Side-chain chemistry of a minibinder against a putative N-acetyltransferase

The site on this putative N-acetyltransferase from Burkholderiales poses a mixed chemical problem. Its strands carry aromatic and aliphatic side chains interleaved with charged ones, and its rim combines helices with loops containing glycine, serine and aspartate. A binder has to cover the nonpolar surface while compensating every polar group that it takes out of water. All structures and binding effects described here come from a prediction model, and none was measured in a laboratory.

The target sequence is: MPSRLRITPLRPQHLDELAAVLRHPAVYEHIGGNVPSAAEFRLGLERALAGPPAGQRWFQYLVRHADSRTMLGRLEATVVGRVAEVAFLFAPAVWGNGYASEGLAWLHDELRREAGDVDFWATTLPANRRCQALLRRAGYVEVPPAVAPVLQSYDAGDLVFHRAGRPPASGAAT

The starting design, a 67-residue minibinder, is: MTEAERLEARLRAILRLYYHGYRGHEQFRQNMREAMREYRGDLDPIIDALARRFGPSAREELEENRP

Folding the sequences together gives this model.
Amino acid sequence: MPSRLRITPLRPQHLDELAAVLRHPAVYEHIGGNVPSAAEFRLGLERALAGPPAGQRWFQYLVRHADSRTMLGRLEATVVGRVAEVAFLFAPAVWGNGYASEGLAWLHDELRREAGDVDFWATTLPANRRCQALLRRAGYVEVPPAVAPVLQSYDAGDLVFHRAGRPPASGAAT
Amino acid sequence: MTEAERLEARLRAILRLYYHGYRGHEQFRQNMREAMREYRGDLDPIIDALARRFGPSAREELEENRP
Repeated sequence: MPSRLRITPLRPQHLDELAAVLRHPAVYEHIGGNVPSAAEFRLGLERALAGPPAGQRWFQYLVRHADSRTMLGRLEATVVGRVAEVAFLFAPAVWGNGYASEGLAWLHDELRREAGDVDFWATTLPANRRCQALLRRAGYVEVPPAVAPVLQSYDAGDLVFHRAGRPPASGAAT
Repeated sequence: MTEAERLEARLRAILRLYYHGYRGHEQFRQNMREAMREYRGDLDPIIDALARRFGPSAREELEENRP
């Protein structure tokens, strides 16, 4: 089926429009923070867009509706070795339409093309039930933090979710 | 991992969350102060490593919030 999303690399000229839809109390309620000012939002993402440190690759994407061009949100990933940490934020006005799930599926395919053989990881707060449900529907499994690789976004108290980059082999292999 | 490596990892996550738009400045400062509060070793090598990763504004933020 054709995608409902138009996903492009995030660029500095997008940041004011993105801030307008993502700087919302509902977005920040369960990701462990207060709403940043427009200036703080812009400056932080400008630094992220300037490039990663050595040994990492950073992927930053803008998400619009394919037809209306409405700003929907952002997708991102940080890749270190075989570890791809994914994150996403979508505007509250568009929640409940499946856009985050579609965007995450797109991101998994894009990371296979751009970063190769990686596994997917995400962290989220225990209070963020929406994110947890979305990750489980996308095939992630919660794992104890103690068995996770080093995750650049992990903070104490986070839940950790893992999705294999390739499905496990069936019992019928060879 | 050493205590220094654990603190660097915690601060890296805090900085990343702030600079990627997931935290406001007040929460960010509070998190940094809390992370560094109990550390008794030399913070300078940790701050140097994080500044190389996130740039000079990260150094300023870390220095302003060290105990």

In the starting model, the binder leads with the end of its first helix and the loop that follows. Its R16 forms a salt bridge with target E76 and a hydrogen bond with T78, while its Y19 rests against target R47. Binder H20 and Y22 both hydrogen-bond to target E76, with the histidine lying against W58 and the tyrosine against I31 and L89. Binder R23 reaches the backbone of target I31 and G32, and binder H25 meets target E40. Each variant is built on the working design, the best so far, and compared with it. Substitutions always refer to the binder.

Y18D is predicted to be deleterious. The tyrosine, in helix 1, only grazes target E40 and G44, and with aspartate the model cannot place the binder reliably. A light contact evidently does not make a position free to change. One plausible cause is that the substitution trades a broad ring for a negative charge close to the carboxylate of target E40.

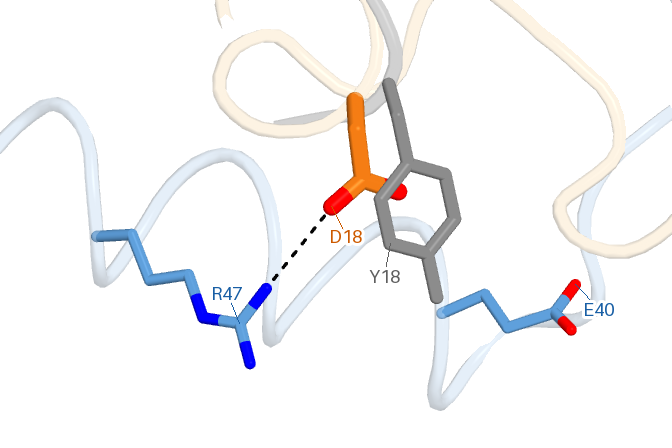
Y18D beside target E40 and R47, with the old side chain in gray, the new one in orange and target residues in blue, as in all the close-ups. Dashes in these pictures mark polar contacts in a single prediction; a bond that most other predictions lack is treated as absent in the text.

R53P comes out about level in the prediction. The arginine, in helix 3, brushes target P53, Q56 and Q152, whereas proline keeps only the faint contact with target P53. Elsewhere, the backbone of binder H25 loses its hydrogen bond to target E40. The arginine seems to contribute little on balance, since even a residue that usually strains helices can replace it. The starting sequence remains the working design.

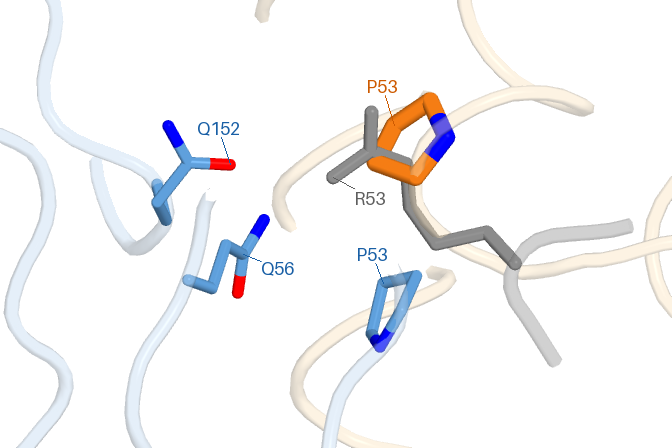
R53P shown with target P53, Q56 and Q152.

For Y19W, the predicted effect is neutral. Tryptophan lies against target R47 just as tyrosine does, although binder Y22 loses touch with target I31. Either ring offers a flat face of the kind that suits an arginine side chain, and the larger one brings no apparent advantage. Tyrosine stays.

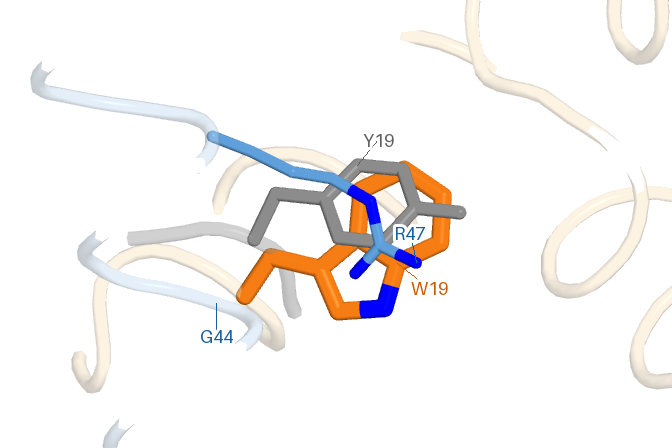
Y19W shown with target G44 and R47.

Y19K comes out behind in the prediction. In place of the ring that leans on target R47 there is now a flexible, positively charged chain, and the binder has no dependable modelled position. Loss of the aromatic surface and repulsion from the target arginine are both reasonable explanations.

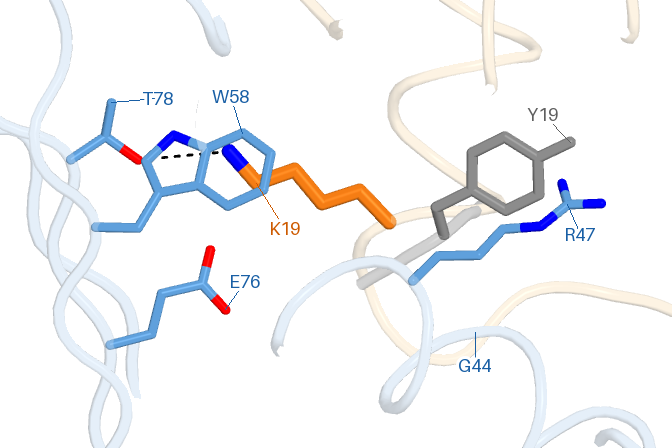
Y19K with target G44, R47, W58, E76 and T78 around it.

The prediction for Y22T is deleterious. From the loop after helix 1, tyrosine reaches target I31, E76 and L89 and hydrogen-bonds to E76. The threonine variant yields no trustworthy arrangement of the complex. Threonine also has a hydroxyl, but it sits close to the backbone, so it probably can neither reach the same partner nor cover the nonpolar residues on the way.

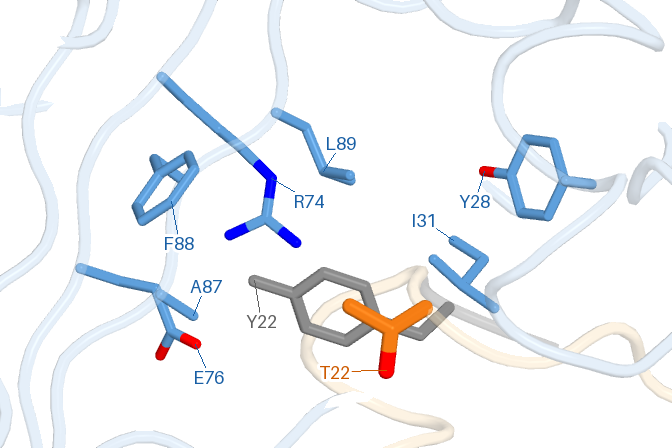
Y22T among target Y28, I31, R74, E76, A87, F88 and L89.

Y19R is predicted to be deleterious. The tyrosine contact with target R47 again gives way to an uncertain placement of the binder. Arginine has a planar end group, but that apparently cannot stand in for a ring. With tryptophan tolerated and both basic residues disfavored, the simplest inference is that this position suits an uncharged aromatic side chain.

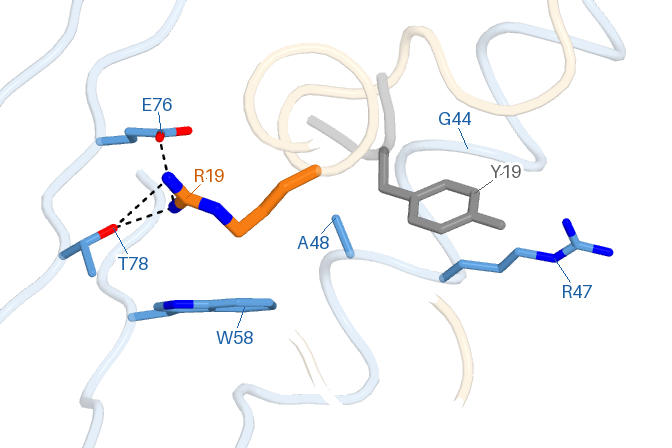
Y19R with target G44, R47, A48, W58, E76 and T78 drawn.

R53E comes out ahead in the prediction and becomes the working design. Of the light arginine contacts with target P53, Q56 and Q152, glutamate retains only the first, so its own contacts do not explain the gain. The binder as a whole shifts, however. Its I14 now meets target D155, its L17 meets target S153, and its Y18 hydrogen-bonds to target E40. In exchange, binder Y22 and R23 lose their contacts with target I31, and binder H25 loses its backbone hydrogen bond to E40. Because proline also removes the positive charge and is neutral, the benefit may come from something particular to glutamate, acting indirectly on how the binder sits.

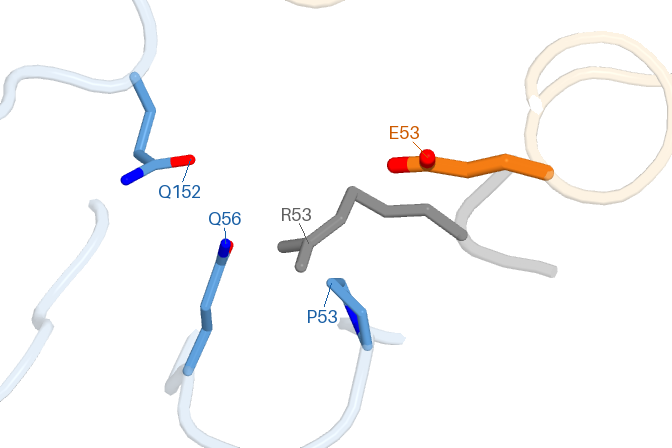
R53E beside target P53, Q56 and Q152.

Q27E is predicted to be strongly deleterious. In the working design, this helix 2 glutamine lies against target G32, and the glutamate variant cannot be docked with any certainty. The two side chains are almost the same shape, which points to their chemistry. Glutamate adds a charge and gives up a hydrogen-bond donor, a poor trade beside a glycine loop that is likely to present backbone carbonyls.

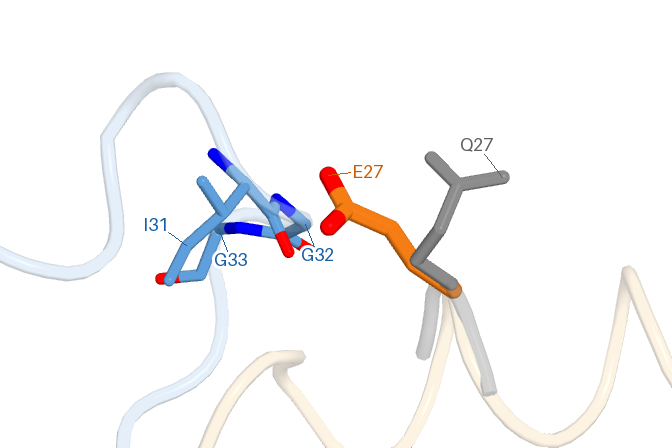
Q27E, laid onto the earlier design's pose, with target I31, G32 and G33.

R16L falls far behind in the prediction. Since the shift, this helix 1 arginine hydrogen-bonds to target T78 and S153 and lies along T78 and Q152. With leucine, the model finds no convincing binding mode. Leucine is at home in a helix but is shorter and has no polar group, so the result suggests that this patch needs reach and hydrogen bonding more than nonpolar bulk.

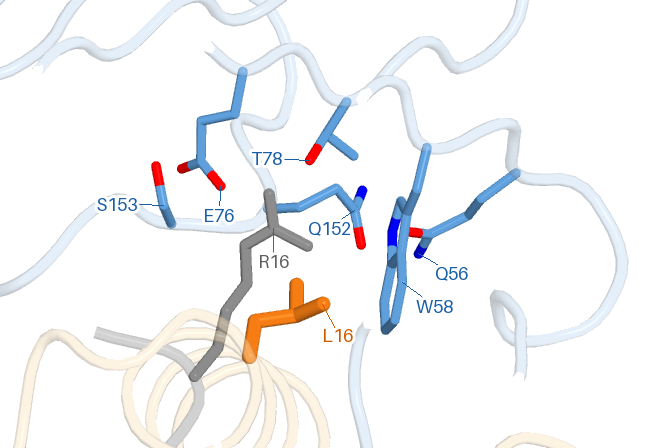
R16L with target Q56, W58, E76, T78, Q152 and S153.

With A13E, the predicted effect is strongly deleterious. The alanine, one helical turn before binder R16, just skims target Q152 and Y154, and glutamate leaves the placement of the binder unresolved. A small residue may be what lets the helix approach this loop. Glutamate could crowd it and also brings negative charge toward an acidic stretch of the target, and this variant cannot separate the two effects.

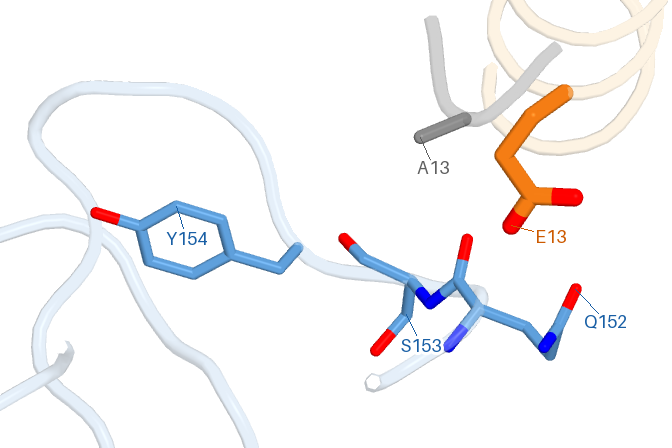
A13E next to target Q152, S153 and Y154.

F54M comes out far behind in the prediction. The phenylalanine, in helix 3, hydrogen-bonds to target R47 through its backbone, and no reliable complex emerges with methionine. That contact does not explain the loss, since methionine has the same backbone. The ring may help hold the binder's own helices in place, but this is conjecture.

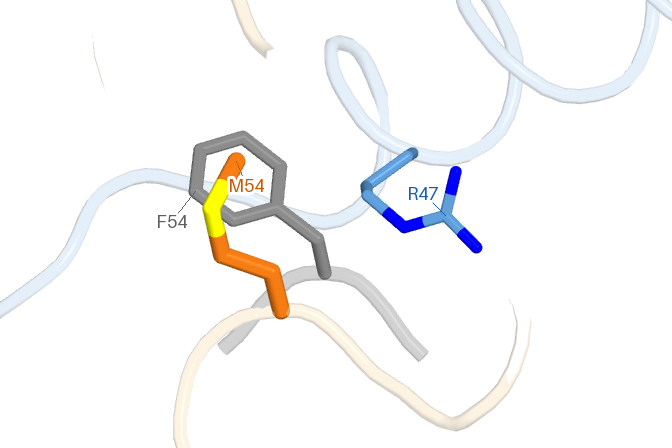
F54M, laid onto the earlier design's pose, with target R47.

L17E is predicted to be deleterious. Leucine sits on helix 1 against target S153, while the glutamate variant has no well-defined position on the target. Target D155 and D158 are nearby, so repulsion between carboxylates is a likely contributor.

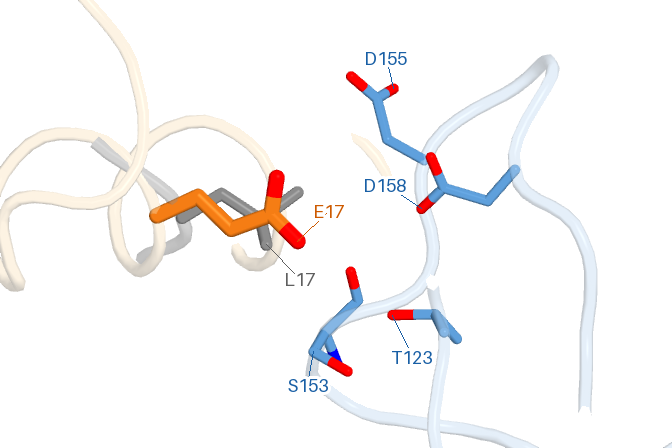
L17E near target T123, S153, D155 and D158.

Y22N comes out behind in the prediction. In the working design, tyrosine hydrogen-bonds to target R74 and E76 and nestles against E76, A87 and L89. Asparagine keeps the hydrogen bonds but gives up the packing. Binder G21 also loses its backbone hydrogen bond to target Y28, and new contacts from binder E26 to target G32, G33 and N34 do not make up the difference. Taken with the threonine result, this suggests that polar partners alone are insufficient and that the ring itself matters.

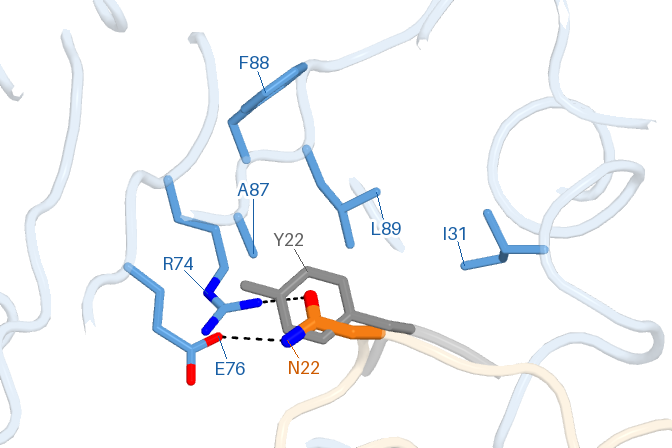
Y22N among target I31, R74, E76, A87, F88 and L89.

N31K is predicted to be neutral. The helix 2 asparagine hydrogen-bonds to target D155. Lysine lies against that aspartate, forms a salt bridge with it and hydrogen-bonds to the backbone of target A156. A richer set of contacts need not mean a better design, perhaps because desolvating and immobilizing a lysine costs about as much as it returns here. The working design keeps asparagine.

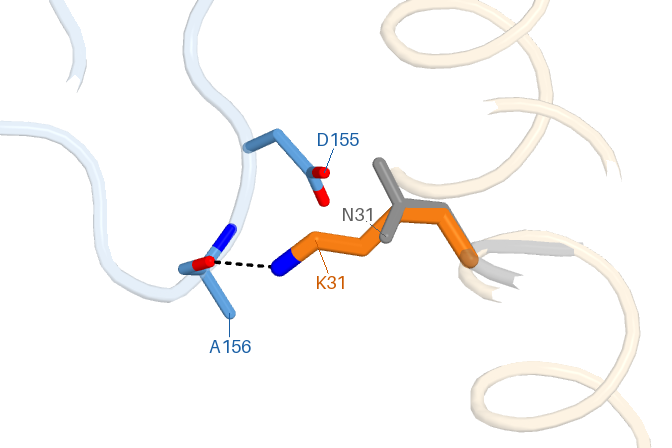
N31K with target D155 and A156.

H20R is predicted to be strongly beneficial and is carried forward. At the end of helix 1, histidine touches target A48, W58 and E76, with a hydrogen bond to E76 and another from its backbone to R74. Arginine preserves the W58 contact and the backbone bond, and it engages E76 in a salt bridge. Histidine is mostly uncharged at neutral pH, so a dependable positive charge between a carboxylate and an aromatic ring plausibly accounts for much of the gain. Beyond this position, binder Y18 settles against target P36 and E40, and binder H25 forms a backbone-to-backbone hydrogen bond with target N34.

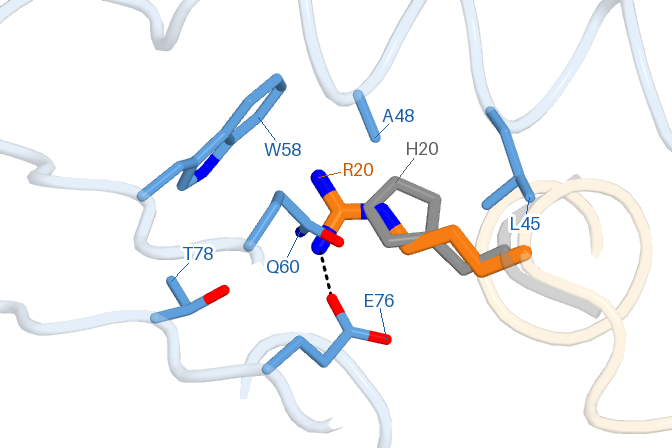
H20R with target L45, A48, W58, Q60, E76 and T78.

L17K comes out ahead in the prediction and joins R53E/H20R in the working design. Leucine only rests against target S153. Lysine maintains that contact and adds hydrogen bonds to target T123 and the S153 backbone, along with a salt bridge to D158. Its methylene chain seems to do the work of leucine while its amine reaches the oxygens beyond, which also fits the poor showing of glutamate here. Elsewhere, binder Y22 closes against target R74, binder H25 links backbone to backbone with target G33, and binder S57 hydrogen-bonds to target E40.

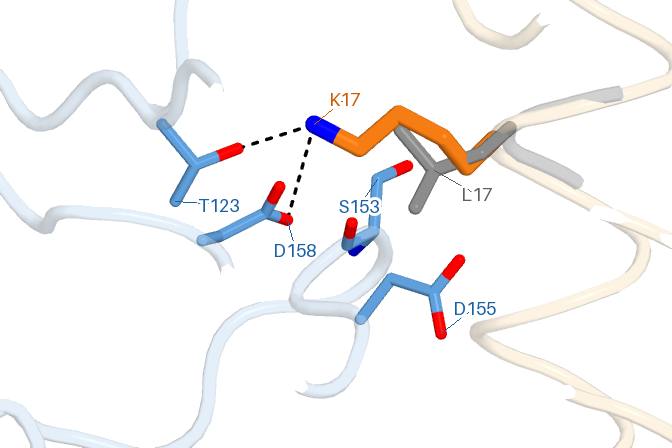
L17K near target T123, S153, D155 and D158.

The prediction for G24Y is strongly deleterious. This loop glycine makes a backbone-to-backbone hydrogen bond with target I31, and with tyrosine the model no longer settles on a credible complex. Glycine permits close approach and backbone angles that other residues resist. A large ring probably interferes with one or both.

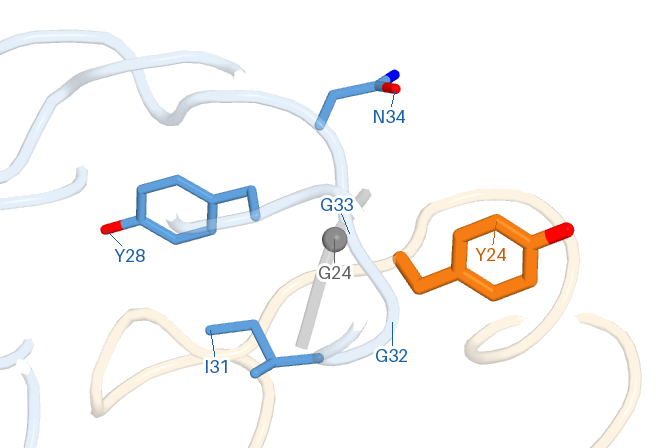
G24Y beside target Y28, I31, G32, G33 and N34.

K17F lands far behind in the prediction. Phenylalanine still touches target S153, but the lysine's hydrogen bonds to T123 and S153 and its salt bridge to D158 disappear. Binder Y18 also leaves target P36, and binder H25 and Q27 lose their backbone bonds to target G33 and G32, respectively. Across leucine, glutamate, lysine and phenylalanine, the consistent reading is that contact with S153 is only part of what this position can offer, and that the surrounding oxygens reward a positive donor.

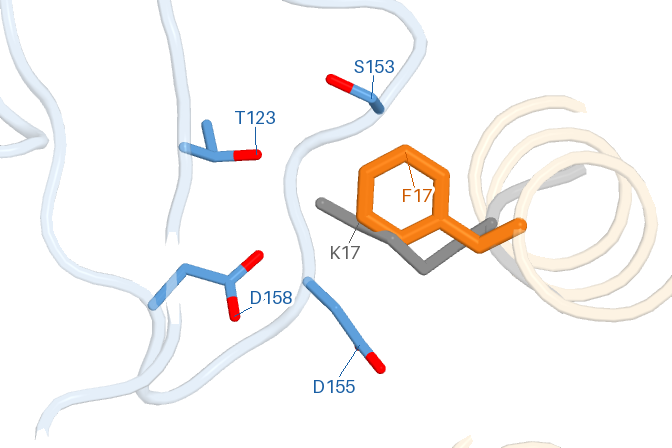
K17F near target T123, S153, D155 and D158.

The best design overall is L17K/H20R/R53E. It comes out far ahead of the start in the prediction, and its interface is modelled with confidence.

Its sequence is: MTEAERLEARLRAILRKYYRGYRGHEQFRQNMREAMREYRGDLDPIIDALAREFGPSAREELEENRP

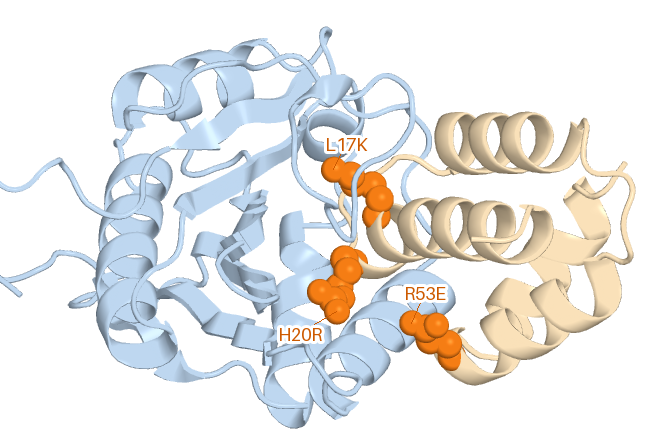
The whole final complex, with the target in pale blue, the binder in pale orange and the side chains that differ from the start as orange spheres.

For this target, the predictions favor long basic side chains at particular places on binder helix 1: R16 toward target Q56, T78 and Q152, K17 toward T123, S153 and D158, and R20 toward W58 and E76. They favor aromatic rings alongside, with binder Y18 at target P36 and E40, tyrosine or tryptophan at position 19 near the target's G44 and R47, and Y22 combining hydrogen bonds to R74 and E76 with packing across A87, F88 and L89. Binder G24, H25 and Q27 pair with the backbone of the target loop from I31 to N34, where glycine at 24 and uncharged glutamine at 27 are preferred. Binder R23, never varied, forms salt bridges with target D155 and D158, and position 31 accepts asparagine or lysine. Alanine at 13, glutamate at 53 and phenylalanine at 54 are also favored, the last two for reasons their contacts leave open.

The predictions disfavor acidic residues at binder positions 13, 17, 18 and 27, basic residues at 19, nonpolar replacements for R16 or K17, small side chains at 22 and bulk at 24. Positive charge is therefore no general recipe: it is predicted to help where it reaches a target carboxylate while also making close contact with the neighboring surface, and even then not at every position.